# Editing a minibinder against an Hpt domain

The binder covers a mostly helical surface on an Hpt domain-containing protein from Promicromonosporaceae. This surface mixes hydrophobic and small polar side chains with charged aspartates and arginines, and the 69-residue minibinder lays its second and third helices across it.

Target sequence: MTPRMTPGLTPGMAVAWQSLVDDLDGDRAAVAGFAGSWAGLLPHRTGMLIEALGHADADAARDVLLTLTCTADMLGVDRLADAASRGLDALEDEGVDGARKHVEHIADEARTAAIHVAGALAQESWSNR

Starting binder sequence: DDLDELFDLFLKKMSDEEKKTVKKIFKALIKYMERKKLKKEKKKALKKEFKYLVVDLYKKWLKEKKKKK

Co-folded model of the target and the binder:
Amino acid sequence: MTPRMTPGLTPGMAVAWQSLVDDLDGDRAAVAGFAGSWAGLLPHRTGMLIEALGHADADAARDVLLTLTCTADMLGVDRLADAASRGLDALEDEGVDGARKHVEHIADEARTAAIHVAGALAQESWSNR
Amino acid sequence: DDLDELFDLFLKKMSDEEKKTVKKIFKALIKYMERKKLKKEKKKALKKEFKYLVVDLYKKWLKEKKKKK
Repeated sequence: MTPRMTPGLTPGMAVAWQSLVDDLDGDRAAVAGFAGSWAGLLPHRTGMLIEALGHADADAARDVLLTLTCTADMLGVDRLADAASRGLDALEDEGVDGARKHVEHIADEARTAAIHVAGALAQESWSNR
Repeated sequence: DDLDELFDLFLKKMSDEEKKTVKKIFKALIKYMERKKLKKEKKKALKKEFKYLVVDLYKKWLKEKKKKK
């Protein structure tokens, strides 16, 4: 398998990040800081989800899934937002056992999201200039 | 609780520039909530996450300050 050079900024992220820049009167550095902090917390959020579901703590799992869904959507990380939303639906419909079926996929999409954010922040248009 | 106490402590210790960045991020969060017409439960989750992000961001800034000293 040939290593694939993944561009950092996906189309969904590009639209969402520009919308945030517009909301902040052109402050690209603030958007970059937010996205970087969010991406850095993704392993912690994934760990929180795994821990909550391991303890059958539906309220904690719900909080994490809501957070991932909404913040990923805000940043245009559509695959993670969709994965977390499906996990939340499963939690609501089938309880903890349902949500557990989605954990691996959510973790995979969180890792992908962190890679895309890191790549986007390394690009000149979003670098800290 | 512990998150709220730590958030308030770190906000007091932030420089003016750090506070400006935090306020901008919060403004964007509020605009997002309004644009999506989010219900109370989702707003509560996002505000809680905002506090976690601010706490984490400040810890990273402190680490960067110590490296320069």

Nothing here is measured: the structures and outcomes alike are computed predictions. In each round a script edits the incumbent, the best design so far, and the result is compared with it.

1. Binder K36, on helix 2, forms a salt bridge with target D73. Is predicted binding weaker or stronger with K36H? Neither, and the starting design remains the incumbent. The histidine only grazes D73, while binder E49 gains contact with target T71. This suggests that the bridge is dispensable here.

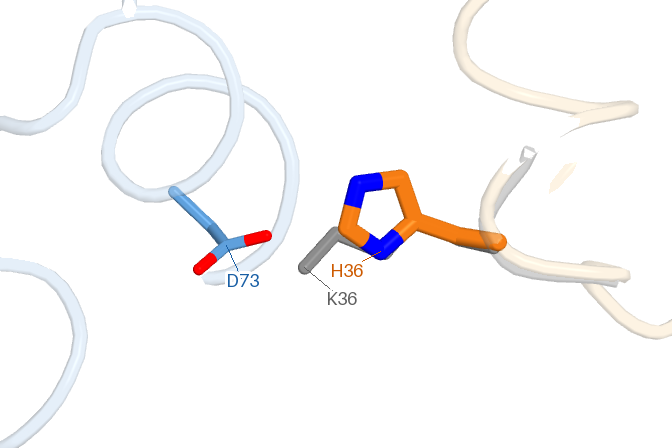
K36H beside target D73, with the old side chain in gray, the new one in orange and target residues in blue. In every panel, a dashed line is a polar contact in that particular model; the text follows the consensus of the predictions, so the two can differ.

2. Binder K24 lies against target L24, D27 and A30 and pairs its charge with D27, while binder L46 touches target C70. Does K24R/L46V make a better or a worse binder? Neither; the prediction stays comparable, and the edits are dropped. Arginine keeps the salt bridge but loses the other contacts, and valine still reaches C70. Each edit preserves its side chain's character, which may explain the tolerance.

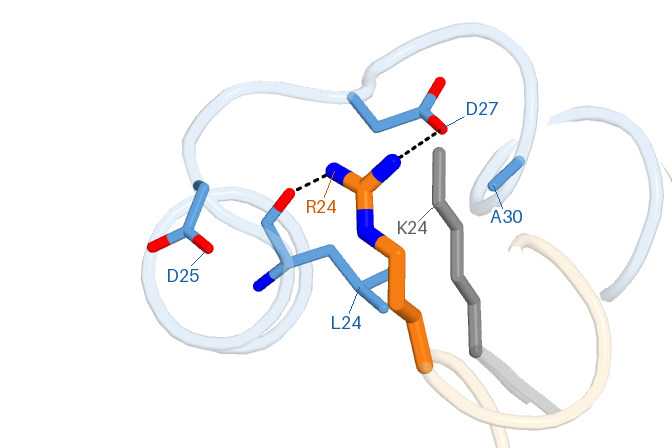
K24R with target L24, D25, D27 and A30.

3. Binder Y32 rests against target D73 and M74, hydrogen bonding to D73 and the backbone of C70. Binder E49 forms a salt bridge with target R45 and touches T67. Is it true that Y32R/E49N is predicted to bind more poorly than the incumbent? Yes, far more poorly. The binder can no longer be placed reliably. Losing the aromatic ring, the negative charge or both could be responsible.

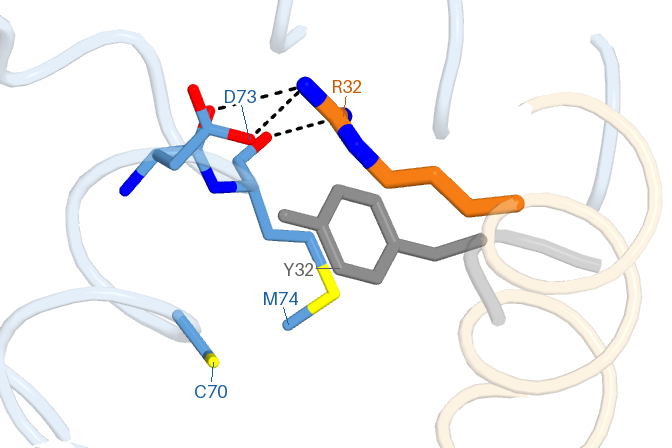
Y32R with target C70, D73 and M74.

4. On helix 3, binder Y52 leans on target R45, and binder L53 meets target F34 and L41. How does Y52N/L53K affect the computed favorability of binding? It goes down sharply. No dependable bound arrangement emerges. Putting a charge into a hydrophobic patch is plausibly costly, but its effect cannot be separated from the loss of the tyrosine.

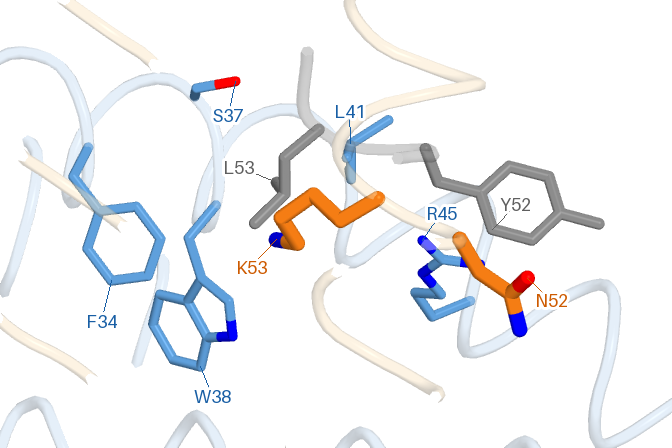
Y52N/L53K among target F34, S37, W38, L41 and R45.

5. Binder E41 pairs with target R62 and touches L66, much as binder E49 pairs with target R45 and touches T67. Weaker or stronger with E41Q/E49I? Weaker, by prediction. The binder's position becomes uncertain. Both edits remove a negative charge facing an arginine, and either loss might contribute.

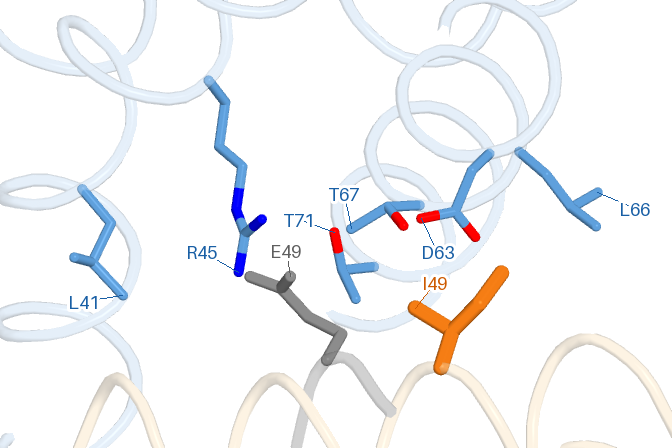
E49I with target L41, R45, D63, L66, T67 and T71.

6. Binder K42, on helix 3, lies along target L66 and C70 without a salt bridge. Does K42Q make a better or a worse binder? A better one in the prediction, and it becomes the incumbent. Glutamine keeps only the L66 contact. Elsewhere, binder L57 reaches target G33, and binder E41 loses its bridge to target R62. A shorter, neutral side chain may suit this uncharged spot, though the contacts offer no clear explanation.

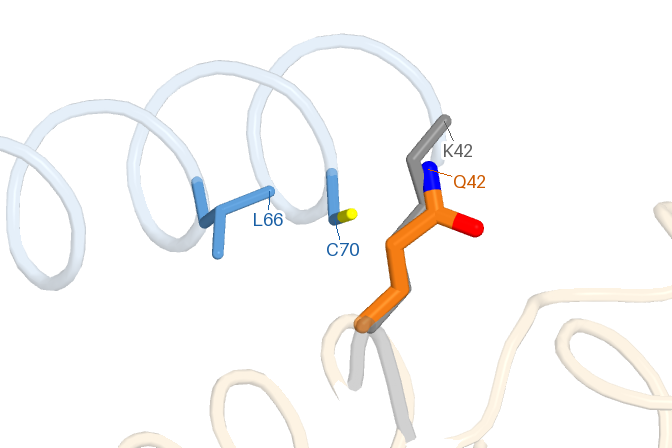
K42Q beside target L66 and C70.

7. In the new incumbent, binder L53 sits among target F34, S37, W38 and L41. Would a colleague be right to expect poorer binding from L53V? No, predicted binding is far stronger, and the edit is carried forward with K42Q. Valine keeps F34, S37 and W38 but lets go of L41. Binder E41 gains contact with target L66, and binder E49 with target W38. The smaller hydrophobic side chain probably lets helix 3 settle more snugly.

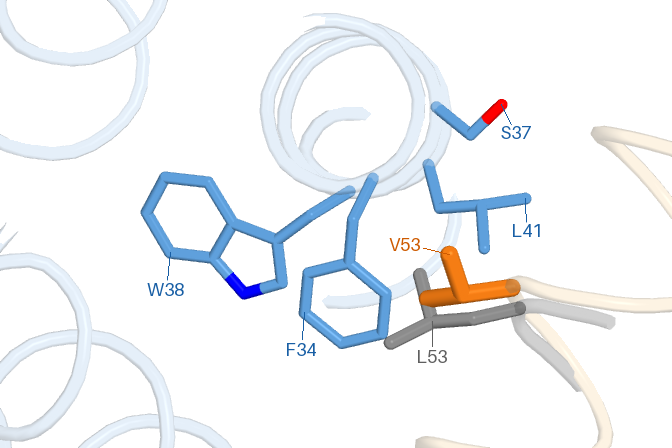
L53V among target F34, S37, W38 and L41.

8. Binder E41 now touches only target L66. How does E41I affect the computed favorability of binding? It is essentially unaffected, and the incumbent stays. Isoleucine meets the same leucine, suggesting that this position does not need a charge.

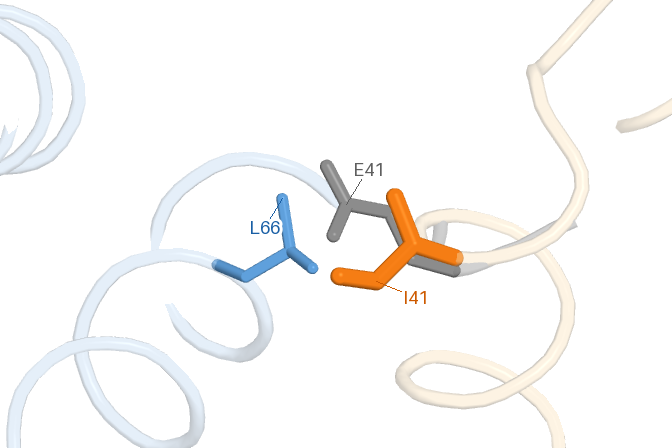
E41I beside target L66.

9. Binder E41, still resting against target L66, can also be shortened with its charge intact. Weaker or stronger with E41D? Neither, in the prediction, so the edit is not kept. Aspartate holds L66 and bridges to target R62. Binder Y32 gains a hydrogen bond to the target's C70 backbone, while binder E49 leaves target W38. An added salt bridge, it seems, need not improve a design.

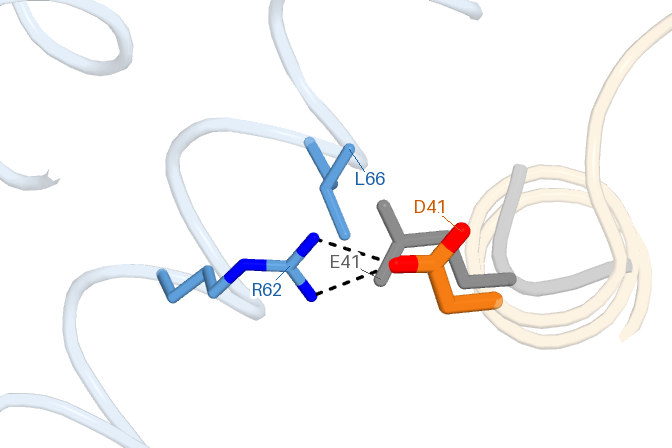
E41D with target R62 and L66.

10. In the incumbent, binder Q42 touches target C70. Does Q42H make a better or a worse binder? A worse one, as modelled. Histidine meets target L66 instead, and binder E41 loses that contact. On helix 2, binder Y32 gains contacts with target C70, binder A28 leaves target L24, and binder K31 replaces R35 in pairing with target D23. The rigid ring may shift how both helices sit.

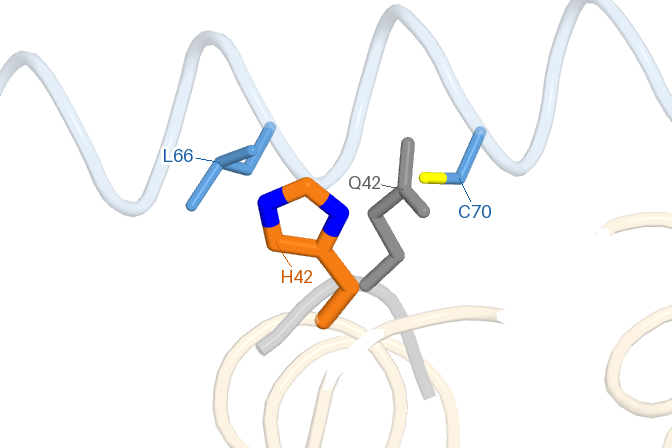
Q42H beside target L66 and C70.

11. Binder Y32 covers target D73 and M74 and hydrogen bonds to D73. Is it true that Y32L is predicted to bind more poorly? Yes, by a wide margin. Leucine retains only M74. Binder L29 loses its own contact with that methionine, while binder I25 gains target A30. A short, branched side chain probably cannot span this patch as a flat ring does.

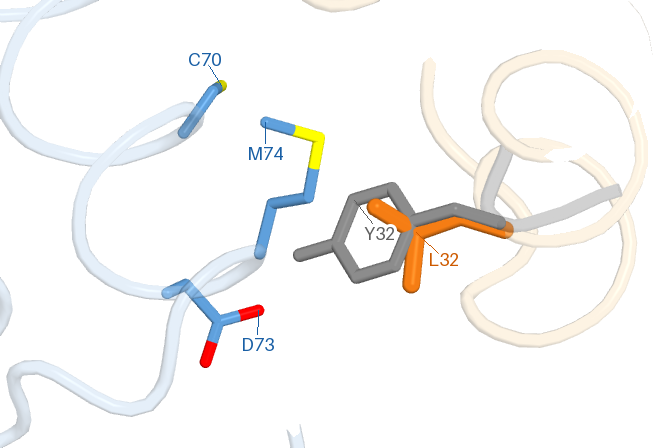
Y32L with target C70, D73 and M74.

12. Binder E49 nestles against target W38, T67 and T71 and forms a salt bridge with R45. What does E49K do to the computed favorability of binding? It drops steeply. The complex is too uncertain to read contacts from. The likely cause is charge reversal, which replaces attraction to the target's arginine with repulsion.

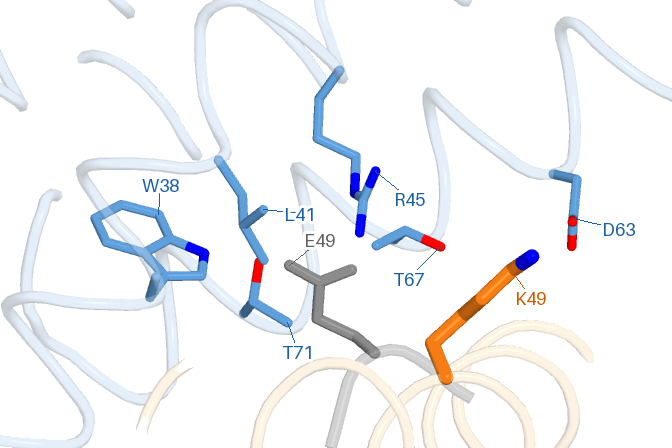
E49K, laid onto the earlier design's pose, with target W38, L41, R45, D63, T67 and T71.

13. Binder L29 and Y32 both touch target M74, and the tyrosine also engages target D73. Weaker or stronger with L29H/Y32D? Far weaker, by prediction. The binder finds no convincing placement. Together the edits remove hydrophobic cover from the methionine and would bring an acid near D73, either of which could hurt.

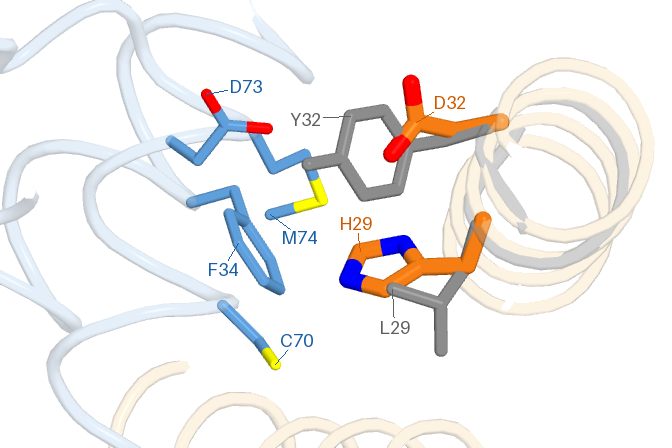
L29H/Y32D with target F34, C70, D73 and M74.

14. Binder K24 touches target L24 and pairs with D27, while binder E41 touches target L66. Does K24L/E41N make a better or a worse binder? A much worse one, as modelled. The new leucine still meets target L24 but cannot form the bridge, and the asparagine only skims L66, which binder Q42 now touches. Binder R35 loses its bridge to target D23, and binder E49 leaves target W38. Lost charge pairing along helix 2 is a plausible cause, since position 41 tolerates other edits, but neither edit is tested alone.

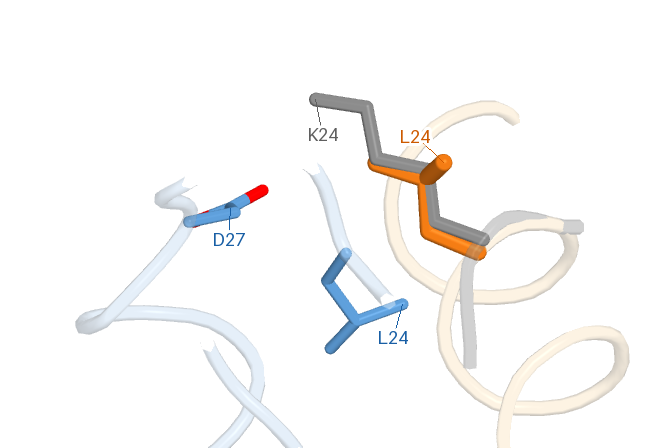
Binder edit K24L beside target L24 and D27.

15. Binder L46, on helix 3, fits against target C70 and T71. Is it true that L46R is expected to weaken binding? Yes, greatly. No trustworthy arrangement of the two proteins results. A long, charged arginine probably has neither room nor a charge partner in a spot that accommodates leucine or valine.

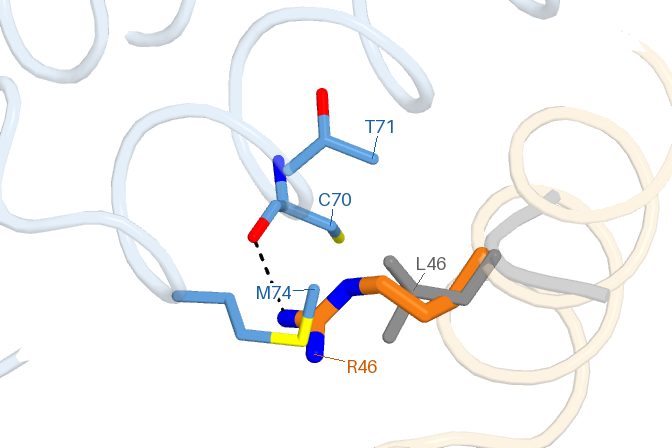
L46R with target C70, T71 and M74.

16. Binder K36 pairs with target D73, and binder V53 sits against target F34, S37 and W38. How does K36L/V53T affect the computed favorability of binding? It goes far down. Leucine turns to target C70, and threonine keeps valine's neighbors. Among other shifts, binder K24 and R35 lose their salt bridges, while binder K31 gains one with target D23. Threonine resembles valine in shape, so burying its hydroxyl may be costly, but the edit at position 36 could also be responsible.

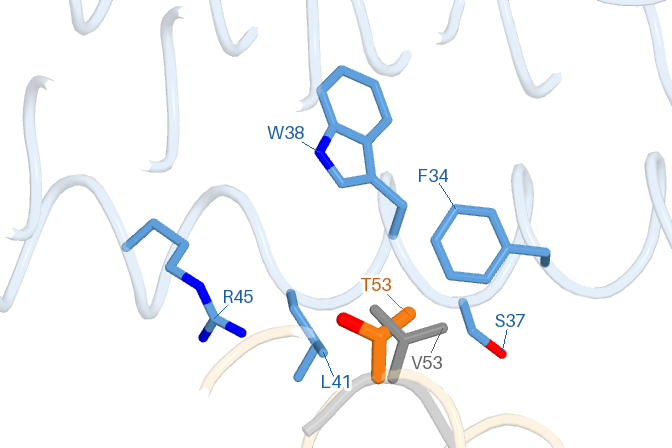
V53T among target F34, S37, W38, L41 and R45.

17. Binder A45 touches target L66, and binder F50 only brushes target F34. Weaker or stronger with A45F/F50L? Far weaker, by prediction. Yet the new phenylalanine reaches target D63 as well as L66, and the leucine makes firmer contact with F34. Elsewhere, polar contacts form on helix 2, but binder Y32 no longer lies against target D73, nor binder E49 against target W38. Added bulk at position 45 or altered packing at 50 may unseat the helices; the local contacts do not explain the drop.

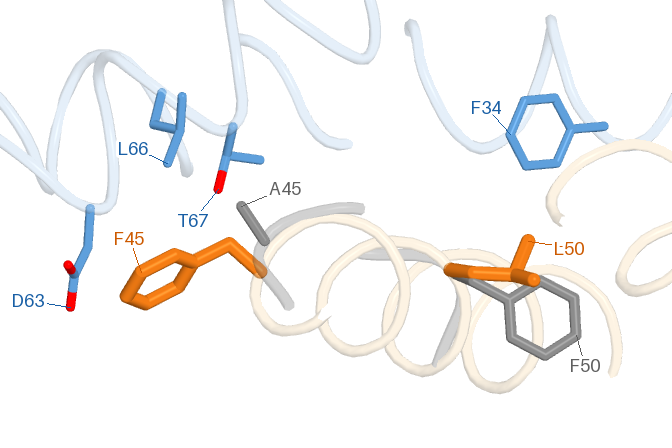
A45F/F50L with target F34, D63, L66 and T67.

18. Binder I25 touches target F34, while binder Y32 lies over target D73 and M74 and hydrogen bonds to D73. Does I25M/Y32F make a better or a worse binder? A better one in the prediction, and both edits join the incumbent. Methionine spans target L24, A30 and F34, and phenylalanine covers D73 and M74 without the hydrogen bond. Binder F50 gains target F34, while binder K24 leaves target L24 and binder E49 leaves target W38. The ring at position 32 appears to matter more than its hydroxyl, and methionine's reach may help, but the gain belongs to the pair.

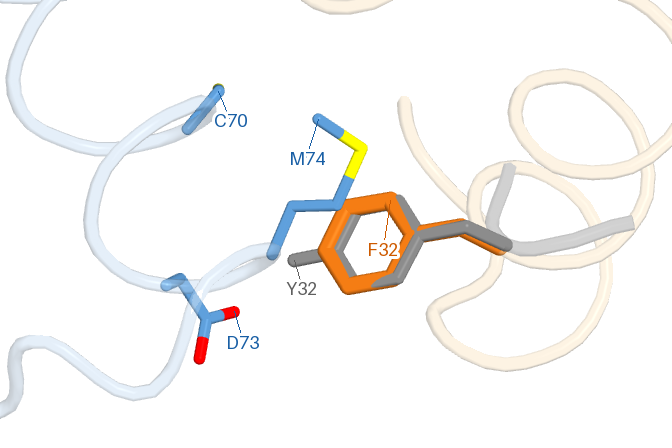
Y32F with target C70, D73 and M74.

19. Binder L38, in the loop between helices 2 and 3, has no consistent contact with the target. Is it true that L38F is predicted to bind more poorly? No, modelled binding is comparable, and the incumbent stays. Phenylalanine reaches target C70, while binder L46 trades that contact for target M74. The changes may simply offset each other.

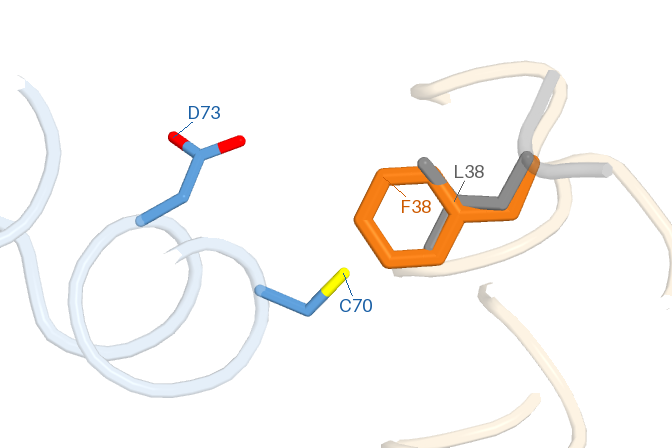
L38F beside target C70 and D73.

The best design overall is the incumbent from round 18. It carries I25M/Y32F/K42Q/L53V and is predicted to bind far better than the starting design, with a confidently modelled interface.

Final binder sequence: DDLDELFDLFLKKMSDEEKKTVKKMFKALIKFMERKKLKKEQKKALKKEFKYVVVDLYKKWLKEKKKKK

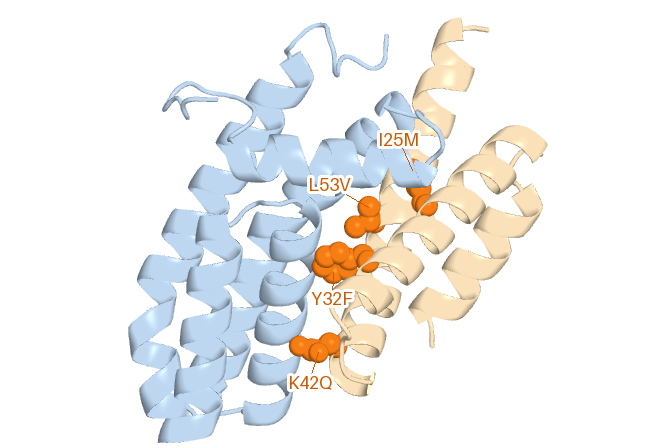
The whole final complex, with the target in pale blue, the binder in pale orange and side chains that differ from the start as orange spheres.

On binder helix 3, the predictions favor a compact hydrophobic side chain at position 53, facing target F34, S37 and W38; valine there gives the largest single gain. They also favor glutamate at binder position 49 opposite target R45, an aliphatic residue at 46 against target C70 and T71, and glutamine over lysine or histidine at 42.

On binder helix 2, they favor an aromatic ring at position 32 over target D73 and M74, with no hydroxyl required. The best design supports it with hydrophobic residues at binder positions 25 and 29, and keeps positive charges at 24 and 35 facing target D27 and D23. Binder positions 36, 38 and 41 tolerate the single edits tried, without benefit.

The predictions argue against positive charge at binder positions 46 and 49 and against removing the ring at 32. Less certainly, because the evidence comes from paired edits, they discourage polar side chains at 29 and 53, bulk at 45, and loss of the charge at 24. Across this surface, they appear to reward a side chain's fit more than an extra contact.